Engineer: The target is a flavin reductase from Micromonosporaceae.

Target sequence: MIGPQERWYRHMRRLAQRRYPTGRHLPAYSYSCQTCRDPWPCAPARLALLIGFRGDRVGLMMYLAVHLTRALRAMPDTHPALIAGQILYWVPRRRQ

Starting antibody Fv: VH: QVQLVQSGAEVKKPGASVKVSCKASGYTFTVSFIHWVRQAPGQGLEWMGYIRSFSGLTKYHQNFKDRVTMTRDTSISTAYMELSRLRSDDTAVYYCARADILASTLLFMDYWGQGTTVTVSS VL: DIVMSQSPSSLSASVGDRVTITCKSSQSIYYSDVDKDALAWYQQKPGKSPKLLIYWASTRQSGVPDRFSGSGSGTDFTLTISSLQPEDFATYYCQQAYDGNTFGQGTKLEIK

This is the structural model for those sequences.
């Protein structure tokens, strides 16, 4: 019943439940979280985005693509692949 | 300052349609839900549905799914609710309310419009 | 639909009283993603829009006095006003956000 994407989702829930209070988890200009200081999207922000964009994966990916563009400008000394991993590639894949 | 400003009161005849607007300001419109909730005179709150501001995807309550259409225009941060084939029991105050996933309230309706009175009478 | 049943439908109380309003859902509204129940409480005064008081069952919205508290879990939830003030006379609604949205029928709190 539980696949690899479901296990990843459960892991993200446990991180958000254990470490981060509810609150606004917005990116600073540097793309660290204004509240918890982790790289944005932080674990609570990732969970909130998955909840808020539930059933709208294309919308989530497009929203994050806007942030990827901003993050690339904000972090010119960081390898673009690391920035893409931070901003976009954390999103779990759907089961087929 | 978060604000939701709705269009003015409407008087309609049975069988007509009404379209209520809700203009948002003071926050990032594109990562939010705009909910529509109505309240008949002397009655409780009735959830009609929502629209996701970014994608335009909707979820309607079953009681309204055949008569309601929710849309938005992201360029002017405005959501719309259209209810067709009006009947006298559609007389109510219609509210828009936001849920912003960037706020700690997440899925809950933390800011509400002032309401739009729709009267349906012969 | 998840049905939200409030009790009582109306209530008379005096300034300074402790008031308890209950809300029962027809099924669990526990949102395991955040380890919280998807329940909110709203206050509505005549002629005004509803105002969010409590979200995630027990978290107070900014600007809400600490005399308002929410508790409960699963299917049974309670809003408590510890010392009633004149401005608290209003109608109170619970609401689930677990699957769609559903409001309770409301509890009218009146001055005795």
């Amino acid at each position: 019943m539980i696949g690899p994407q479901e296990r990843w989702y459960r892991h993200m829930r446990r991180l958000a439940q254990r470490r981060y209070p509810t609150g606004r988890h917005l990116p600073a200009y540097s793309y660290s979280c204004q509240t918890c200081r982790d790289p944005w999207p932080c674990a609570p922000a990732r969970l909130a985005l998955l909840i808020g964009f539930r059933g709208d994966r294309v919308g989530l990916m497009m929203y994050l693509a806007v942030h990827l563009t901003r993050a690339l400008r904000a972090m010119p000394d960081t390898h673009p692949a690391l920035i893409a991993g931070q901003i976009l590639y954390w999103v779990p894949r759907r089961r087929q | 300052q978060v604000q939701l400003v709705q269009s003015g009161a409407e008087v309609k005849k049975p069988g007509a349609s009404v379209k209520v607007s809700c203009k948002a300001s003071g926050y990032t419109f594109t990562v939010s839900f705009i909910h529509w909730v109505r309240q008949a005179p002397g009655q409780g709150l009735e959830w009609m549905g929502y629209i996701r501001s970014f994608s335009g995807l909707t979820k309607y309550h079953q009681n309204f799914k055949d008569r309601v259409t929710m849309t938005r225009d992201t360029s002017i941060s405005t959501a719309y609710m259209e209810l067709s084939r009006l009947r006298s029991d559609d007389t109510a105050v219609y509210y828009c309310a936001r849920a912003d996933i960037l706020a700690s309230t997440l899925l809950f309706m933390d800011y509400w419009g002032q309401g739009t009175t729709v009267t349906v009478s012969s | 639909d998840i049905v939200m049943s409030q009790s009582p439908s109306s209530l008379s109380a005096s300034v300074g009283d402790r008031v308890t309003i209950t809300c029962k859902s027809s099924q669990s509204i526990y949102y395991s993603d955040v380890d919280k129940d998807a329940l909110a409480w709203y206050q509505q005064k005549p002629g005004k829009s509803p105002k969010l008081l409590i979200y995630w069952a027990s978290t107070r919205q900014s600007g809400v006095p600490d005399r308002f508290s929410g508790s409960g879990s699963g299917t049974d939830f309670t809003l408590t006003i510890s010392s009633l003030q004149p401005e608290d006379f209003a109608t109170y609604y619970c609401q689930q956000a677990y699957d769609g949205n559903t409001f309770g029928q409301g509890t009218k709190l009146e001055i005795k």

Analyst: All structures here are computed, so every effect on binding is a prediction rather than a measurement.

Engineer: With each chain numbered sequentially, the first trial changes heavy phenylalanine 54 to methionine, leucine 57 to lysine and leucine 102 to methionine. Does that strengthen, weaken or preserve binding?

Analyst: Strengthens it, by this prediction. In CDR-H3, heavy Met102 keeps leucine's contact with target Leu26 and also reaches Ala45 and Leu49, a nonpolar patch that plausibly suits a longer, flexible side chain. In CDR-H2, heavy Lys57 still lies against target Asp56 and adds a hydrogen bond to the Gly55 backbone. Heavy Met54 covers target Gly59, Met62 and Tyr63, as phenylalanine does. The substitutions share the credit, and this becomes the template, the design that further trials build on.

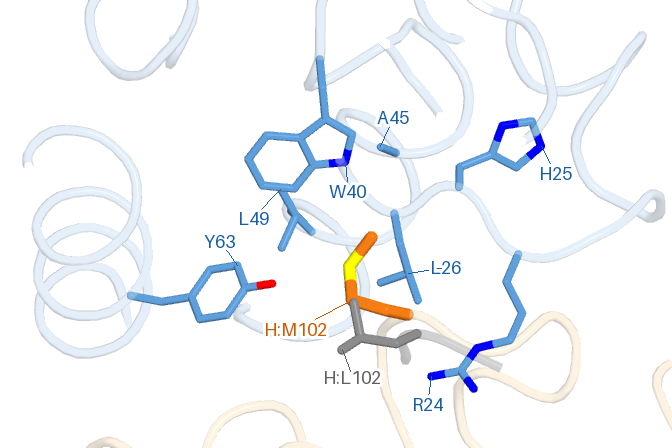
Heavy leucine 102 to methionine near target Leu26, Ala45 and Leu49, with the old side chain gray, the new one orange and target residues blue. Only one of the repeated predictions is pictured each time, with dashes for its possible hydrogen bonds; a bond that most other predictions lack is treated as absent in the text.

Engineer: Is heavy lysine 57 to phenylalanine, with light valine 34 to isoleucine, harmful or helpful?

Analyst: Very harmful, the prediction suggests. Phenylalanine cannot make heavy Lys57's hydrogen bond to target Gly55, while light Val34, in CDR-L1, only grazes target Gln17, Tyr20 and Ile51. The variant cannot be placed reliably on the target, so the cause stays open. The template stands.

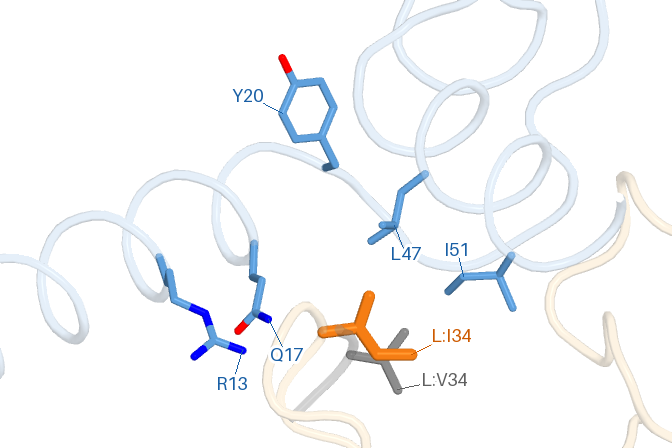
Light valine 34 to isoleucine near target Gln17, Tyr20 and Ile51.

Engineer: Give a verdict on heavy arginine 52 to glycine, isoleucine 101 to leucine and alanine 103 to valine: tighter, looser or the same?

Analyst: Far looser, as modelled, with no dependable pose. In the template, heavy Arg52 hydrogen-bonds to the backbone of target Gly52 and Arg54 and rests against Phe53 and Asp56. Glycine has no side chain to do this. However, leucine also moves the branch of heavy Ile101, which fits against target Leu49, Gly52 and Phe53, and valine adds bulk near target Tyr20 and Arg24, so any of them could contribute.

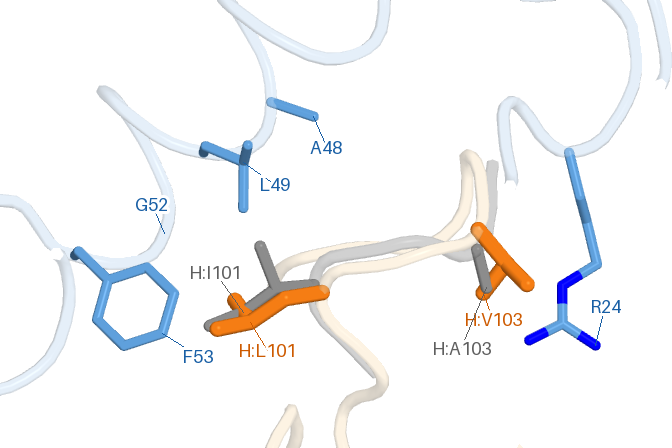
Heavy isoleucine 101 to leucine and alanine 103 to valine, overlaid on the template's pose near target Arg24, Leu49 and Phe53.

Engineer: Should I prioritize heavy methionine 102 to valine with light tyrosine 31 to tryptophan?

Analyst: No, predicted binding falls sharply. Valine is probably too short to span target Leu26, Ala45 and Leu49 as methionine does, and tryptophan lacks the hydroxyl of light Tyr31, which hydrogen-bonds to target Arg54. These explanations rest on the old contacts, since the new arrangement is uncertain.

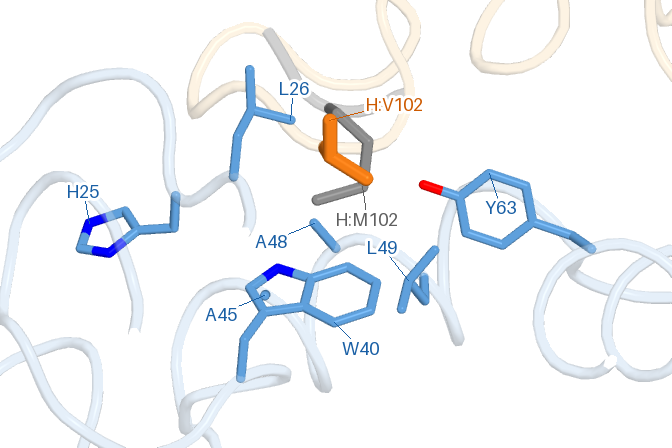
Heavy methionine 102 to valine near target Leu26, Ala45 and Leu49.

Engineer: Does affinity improve with heavy serine 55 to phenylalanine and leucine 106 to phenylalanine?

Analyst: No, computed affinity drops steeply, and no convincing pose emerges. Heavy Ser55 hydrogen-bonds to target Asp56, which phenylalanine's side chain cannot do. Heavy Leu106 nestles against target Tyr20, Ala48 and Ile51, where a rigid ring may not fit.

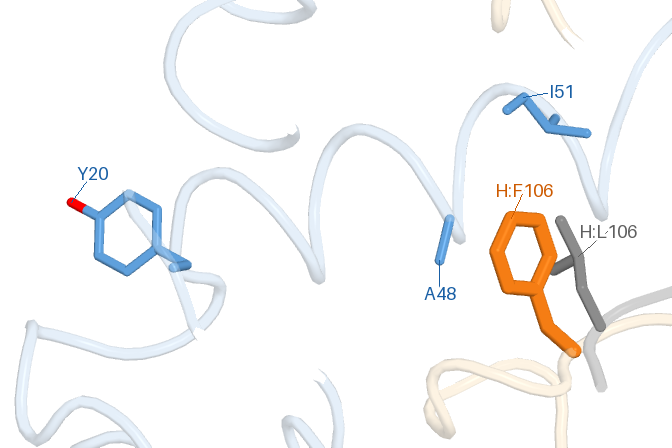
Heavy leucine 106 to phenylalanine near target Tyr20, Ala48 and Ile51.

Engineer: What is your best estimate for heavy methionine 54 to valine with light aspartate 33 to tryptophan?

Analyst: It weakens binding greatly, by this prediction. Valine shortens the side chain lying across target Gly59, Met62 and Tyr63. Light Asp33 touches target Ile51 and forms a salt bridge with Arg54, and tryptophan replaces its charge with bulk. Either could matter, but the variant's placement is unresolved.

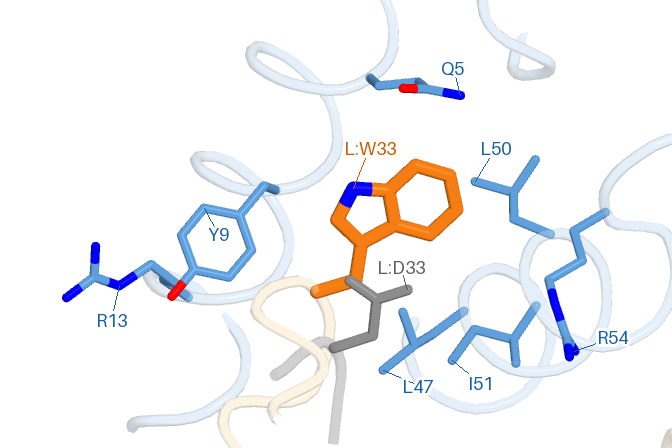
Light aspartate 33 to tryptophan near target Tyr9, Ile51 and Arg54.

Engineer: Is heavy arginine 52 to histidine, with heavy lysine 57 to phenylalanine, harmful or helpful?

Analyst: Helpful, according to the prediction. The backbone hydrogen bonds from arginine and lysine give way to ring packing: heavy His52 meets target Phe53 and Tyr63, and heavy Phe57 lies along target Asp56, Val58, Gly59 and Met62. The antibody shifts, so heavy Met54 trades target Gly59 and Met62 for Val66, heavy Val31 moves from target Tyr63 to Leu26, and heavy Phe33 gains target Phe53. Heavy Phe57 also appears in the unfavorable second trial, so its value seems to depend on its companions. Both substitutions enter the template.

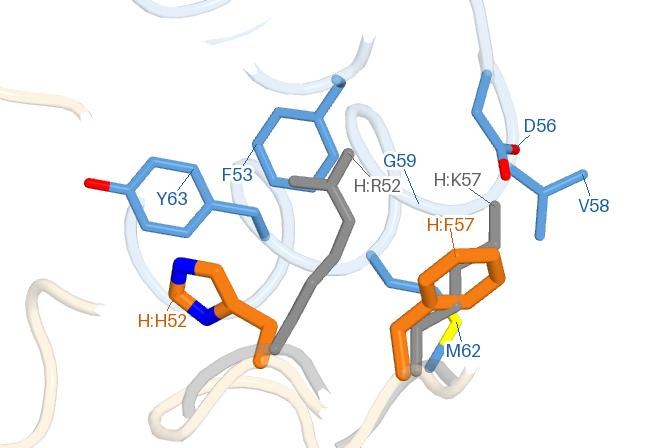
Heavy arginine 52 to histidine and lysine 57 to phenylalanine near target Phe53, Asp56, Met62 and Tyr63, with the old binder overlaid on the new pose.

Engineer: Give a verdict on heavy leucine 106 to asparagine with light valine 34 to leucine.

Analyst: About the same predicted binding. Polar heavy Asn106 only brushes target Ala48 and Ile51, where leucine sits snugly. Light Leu34 keeps target Ile51 and adds Leu47. A loss and a gain in nonpolar contact may cancel, and the template is unchanged.

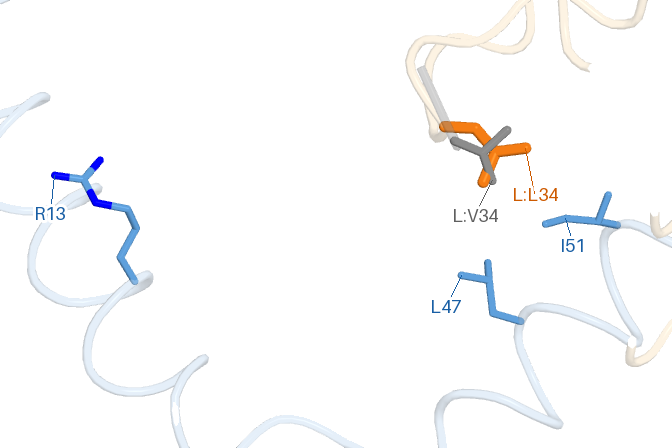
Light valine 34 to leucine near target Arg13, Leu47 and Ile51.

Engineer: Should I prioritize heavy phenylalanine 33 to tyrosine with light alanine 97 to serine?

Analyst: No, expected binding falls a long way. Heavy Phe33, in CDR-H1, presses on target Gly52 and Phe53, while light Ala97, in CDR-L3, hydrogen-bonds through its backbone to target Arg54. Each substitution adds a hydroxyl that may lack room or a partner, though there is no trustworthy pose to show it.

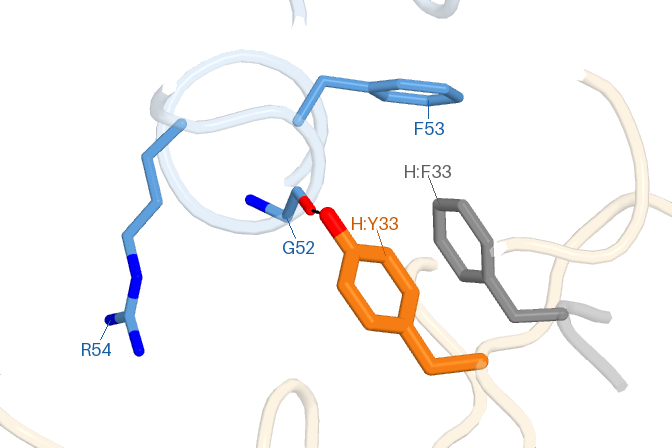
Heavy phenylalanine 33 to tyrosine near target Gly52, Phe53 and Arg54.

Engineer: Tell me whether heavy histidine 52 to methionine and serine 55 to isoleucine improve affinity.

Analyst: No, predicted affinity drops heavily, and the binding geometry is uncertain. Methionine removes the ring that meets target Phe53 and Tyr63. Isoleucine puts a branched group where the small serine touches target Met62, possibly crowding the loop.

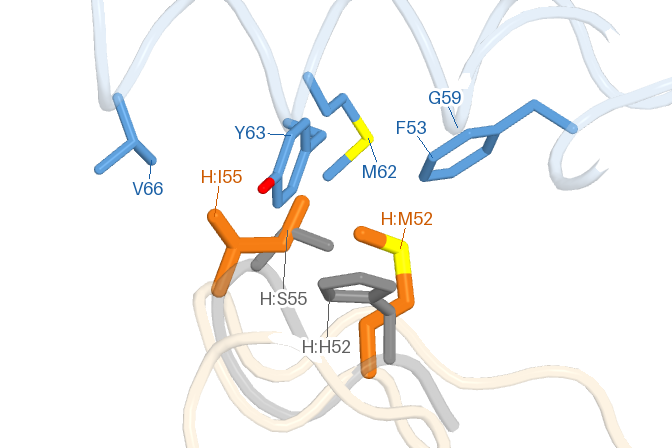
Heavy histidine 52 to methionine and serine 55 to isoleucine near target Phe53, Met62 and Tyr63.

Engineer: Do light tyrosine 98 to arginine and asparagine 101 to serine strengthen, weaken or preserve binding?

Analyst: They weaken it greatly, by this prediction. Light Ser101 loses asparagine's hydrogen bond to target Arg54. Light Arg98 skims that residue just as tyrosine does, but brings a like charge that may repel it. The pose also moves: heavy Phe33 leaves target Phe53 and heavy His52 leaves target Tyr63. New hydrogen bonds, from heavy Ser55 to target Asp56 and light Tyr31 to target Arg54, apparently do not compensate.

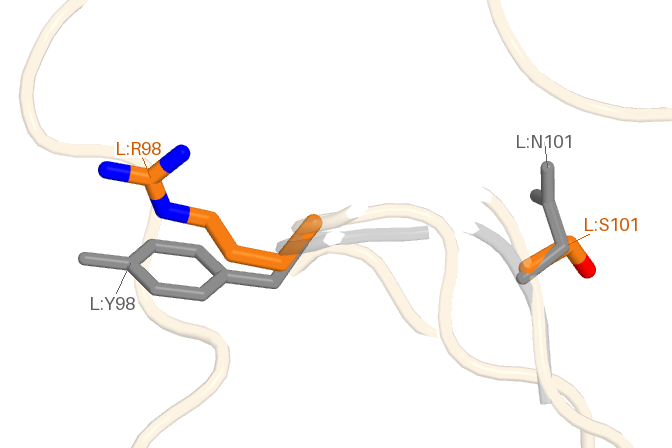
Light tyrosine 98 to arginine and asparagine 101 to serine, with the old binder overlaid on the new pose.

Engineer: Are heavy methionine 54 to phenylalanine and methionine 102 to leucine harmful or helpful?

Analyst: Harmful, as modelled. Both restore starting residues. Heavy Leu102 holds target Leu26 and Leu49 but loses Ala45, while heavy Phe54 keeps target Tyr63 and exchanges Val66 and His67 for Met62. Heavy Phe33 and His52 again lose target Phe53 and Tyr63, respectively. Methionine's flexible reach seems useful at one or both positions, and the template keeps both.

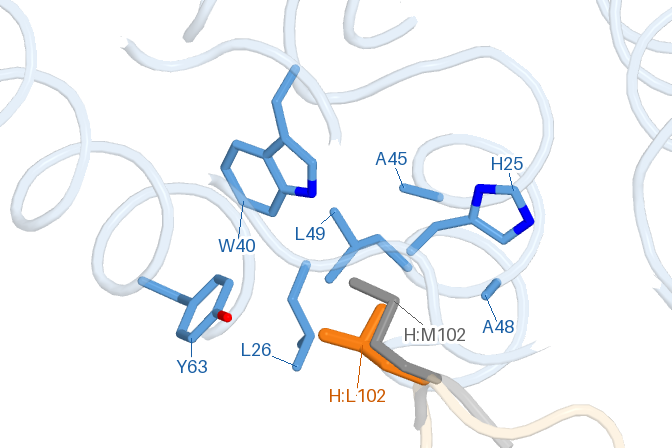
Heavy methionine 102 to leucine near target Leu26, Ala45 and Leu49.

Engineer: Heavy methionine 102 to glutamate with heavy leucine 107 to phenylalanine: tighter, looser or the same?

Analyst: Much looser in the prediction, without a credible pose. Glutamate would bring a charge into the nonpolar patch of target Leu26, Ala45 and Leu49, which is usually costly. Phenylalanine may also be too large for heavy Leu107's place against target Ile51, Gly52 and Arg54.

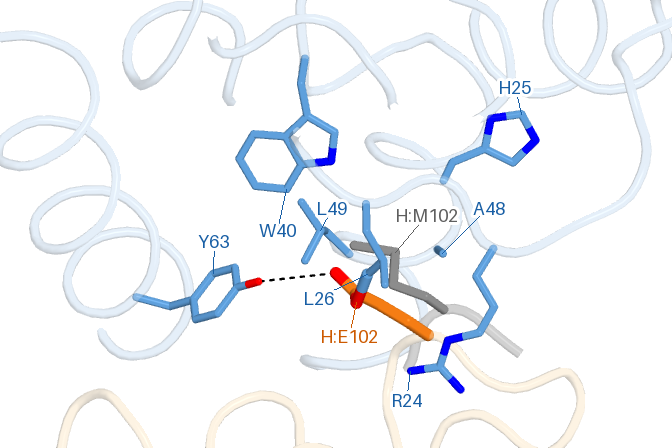
Heavy methionine 102 to glutamate near target Leu26, Trp40 and Leu49.

Engineer: Should I prioritize heavy serine 53 to proline with light valine 34 to isoleucine?

Analyst: Yes, predicted binding rises. Light Ile34 keeps target Ile51 and extends to Leu47, as leucine does there. Neither serine nor proline at heavy 53 makes a lasting target contact, though proline may stiffen CDR-H2. Their contributions cannot be separated, and light Ile34's presence in the second trial shows it is no guarantee. Both join the template.

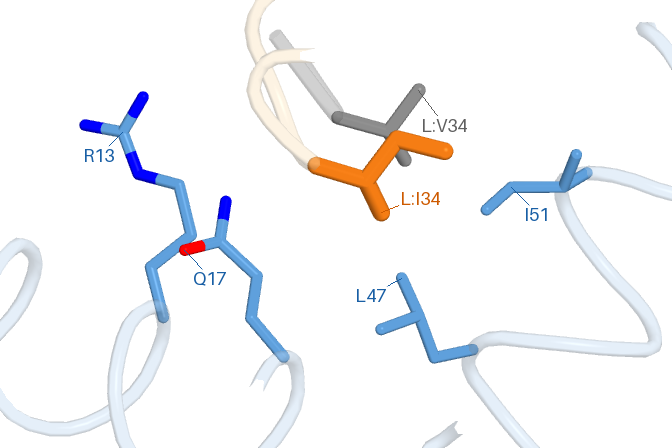
Light valine 34 to isoleucine near target Leu47 and Ile51.

Engineer: Does affinity improve with heavy isoleucine 101 to tryptophan, light isoleucine 34 to glutamine and light asparagine 101 to glutamate?

Analyst: No, computed affinity drops sharply. Tryptophan may overfill the space beside target Leu49, and glutamine puts a polar group by target Leu47 and Ile51. Glutamate could in principle pair with target Arg54, which light Asn101 now hardly reaches, but the complex is too uncertain to tell.

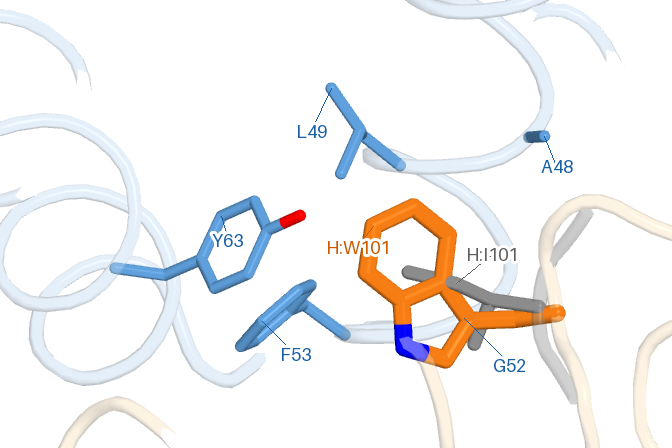
Heavy isoleucine 101 to tryptophan near target Leu49, Gly52 and Phe53.

Engineer: What is your estimate for heavy histidine 52 to asparagine, methionine 54 to phenylalanine and phenylalanine 57 to lysine?

Analyst: Binding weakens severely, by this prediction, and no clear pose remains. Much of CDR-H2's packing changes at once: heavy His52 against target Phe53 and Tyr63, heavy Met54 against target Tyr63, Val66, His67 and Arg70, and heavy Phe57 against target Asp56, Val58, Gly59 and Met62. No single substitution can be blamed.

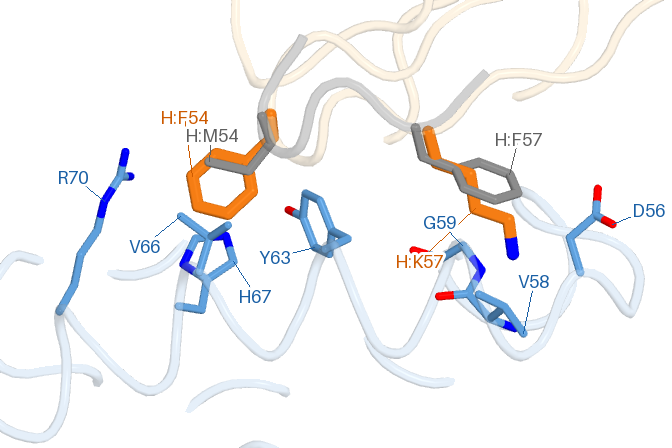
Heavy methionine 54 to phenylalanine and phenylalanine 57 to lysine, overlaid on the template's pose near target Asp56, Tyr63 and Val66.

Engineer: And heavy histidine 52 to asparagine, methionine 54 to phenylalanine and phenylalanine 57 to arginine: harmful or helpful?

Analyst: Very harmful, as predicted here, again with no reliable placement. Arginine might pair with target Asp56, yet like lysine it fails to rescue this combination. The trouble could lie in the shared substitutions or in losing heavy Phe57's ring.

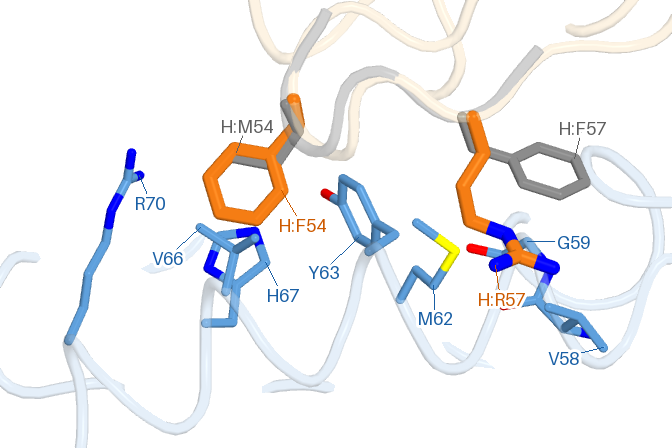
Heavy methionine 54 to phenylalanine and phenylalanine 57 to arginine, overlaid on the template's pose near target Val58, Met62 and Tyr63.

Engineer: Give a verdict on heavy valine 31 to glycine and phenylalanine 33 to glutamine.

Analyst: Tighter, as modelled. Heavy Gln33 replaces ring packing on target Gly52 and Phe53 with a hydrogen bond to the Gly52 backbone. Heavy Gly31 gives up target Leu26 and only grazes Tyr63. The antibody resettles: heavy His52 leaves target Tyr63 and hydrogen-bonds to Asp56 and the Gly52 backbone, while heavy Met54 releases target Val66 and His67. The new polar contacts plausibly outweigh the lost packing, and both substitutions are kept.

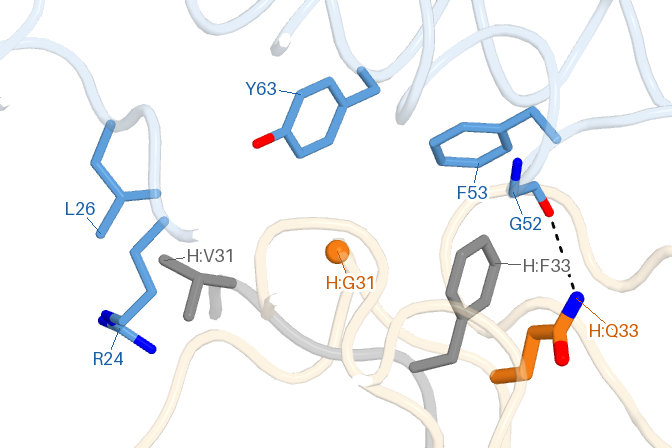
Heavy valine 31 to glycine and phenylalanine 33 to glutamine near target Leu26, Gly52, Phe53 and Tyr63.

Engineer: Which design is best overall?

Analyst: This last template, which is predicted to bind far better than the start. It carries heavy Gly31, Gln33, His52, Pro53, Met54, Phe57 and Met102, plus light Ile34.

Final sequence: VH: QVQLVQSGAEVKKPGASVKVSCKASGYTFTGSQIHWVRQAPGQGLEWMGYIHPMSGFTKYHQNFKDRVTMTRDTSISTAYMELSRLRSDDTAVYYCARADIMASTLLFMDYWGQGTTVTVSS VL: DIVMSQSPSSLSASVGDRVTITCKSSQSIYYSDIDKDALAWYQQKPGKSPKLLIYWASTRQSGVPDRFSGSGSGTDFTLTISSLQPEDFATYYCQQAYDGNTFGQGTKLEIK

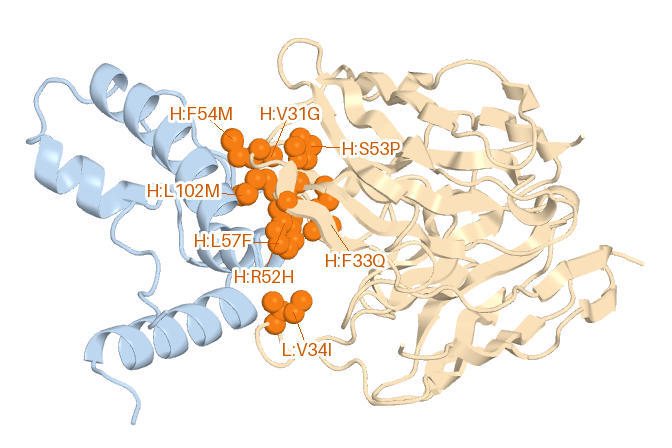
The whole final complex, with the target pale blue, the binder pale orange and side chains that differ from the start as orange spheres.

Engineer: What does this target want from a binder?

Analyst: The predictions favor aliphatic side chains along the target helix bearing Ala45, Leu47, Ala48, Leu49 and Ile51. Heavy Ile101, Leu106, Leu107 and light Ile34 supply them, with flexible heavy Met102 bridging to target Leu26. Heavy Met54 covers target Gly59, Met62 and Tyr63, and the ring of heavy Phe57, favored alongside His52, rests on target Gly55 and Asp56.

Between those patches, they favor hydrogen-bonding groups: heavy Gln33 and His52 for the target Gly52 backbone, heavy His52 and Ser55 for target Asp56, and the light Ala97 backbone for target Arg54.

They disfavor designs with large aromatics at heavy 101, 106 or 107, a short or charged residue at heavy 102, bulk at heavy 55, or tryptophan at light 31 or 33. Every trial combines substitutions, so these preferences are inferences that may change with the neighboring residues.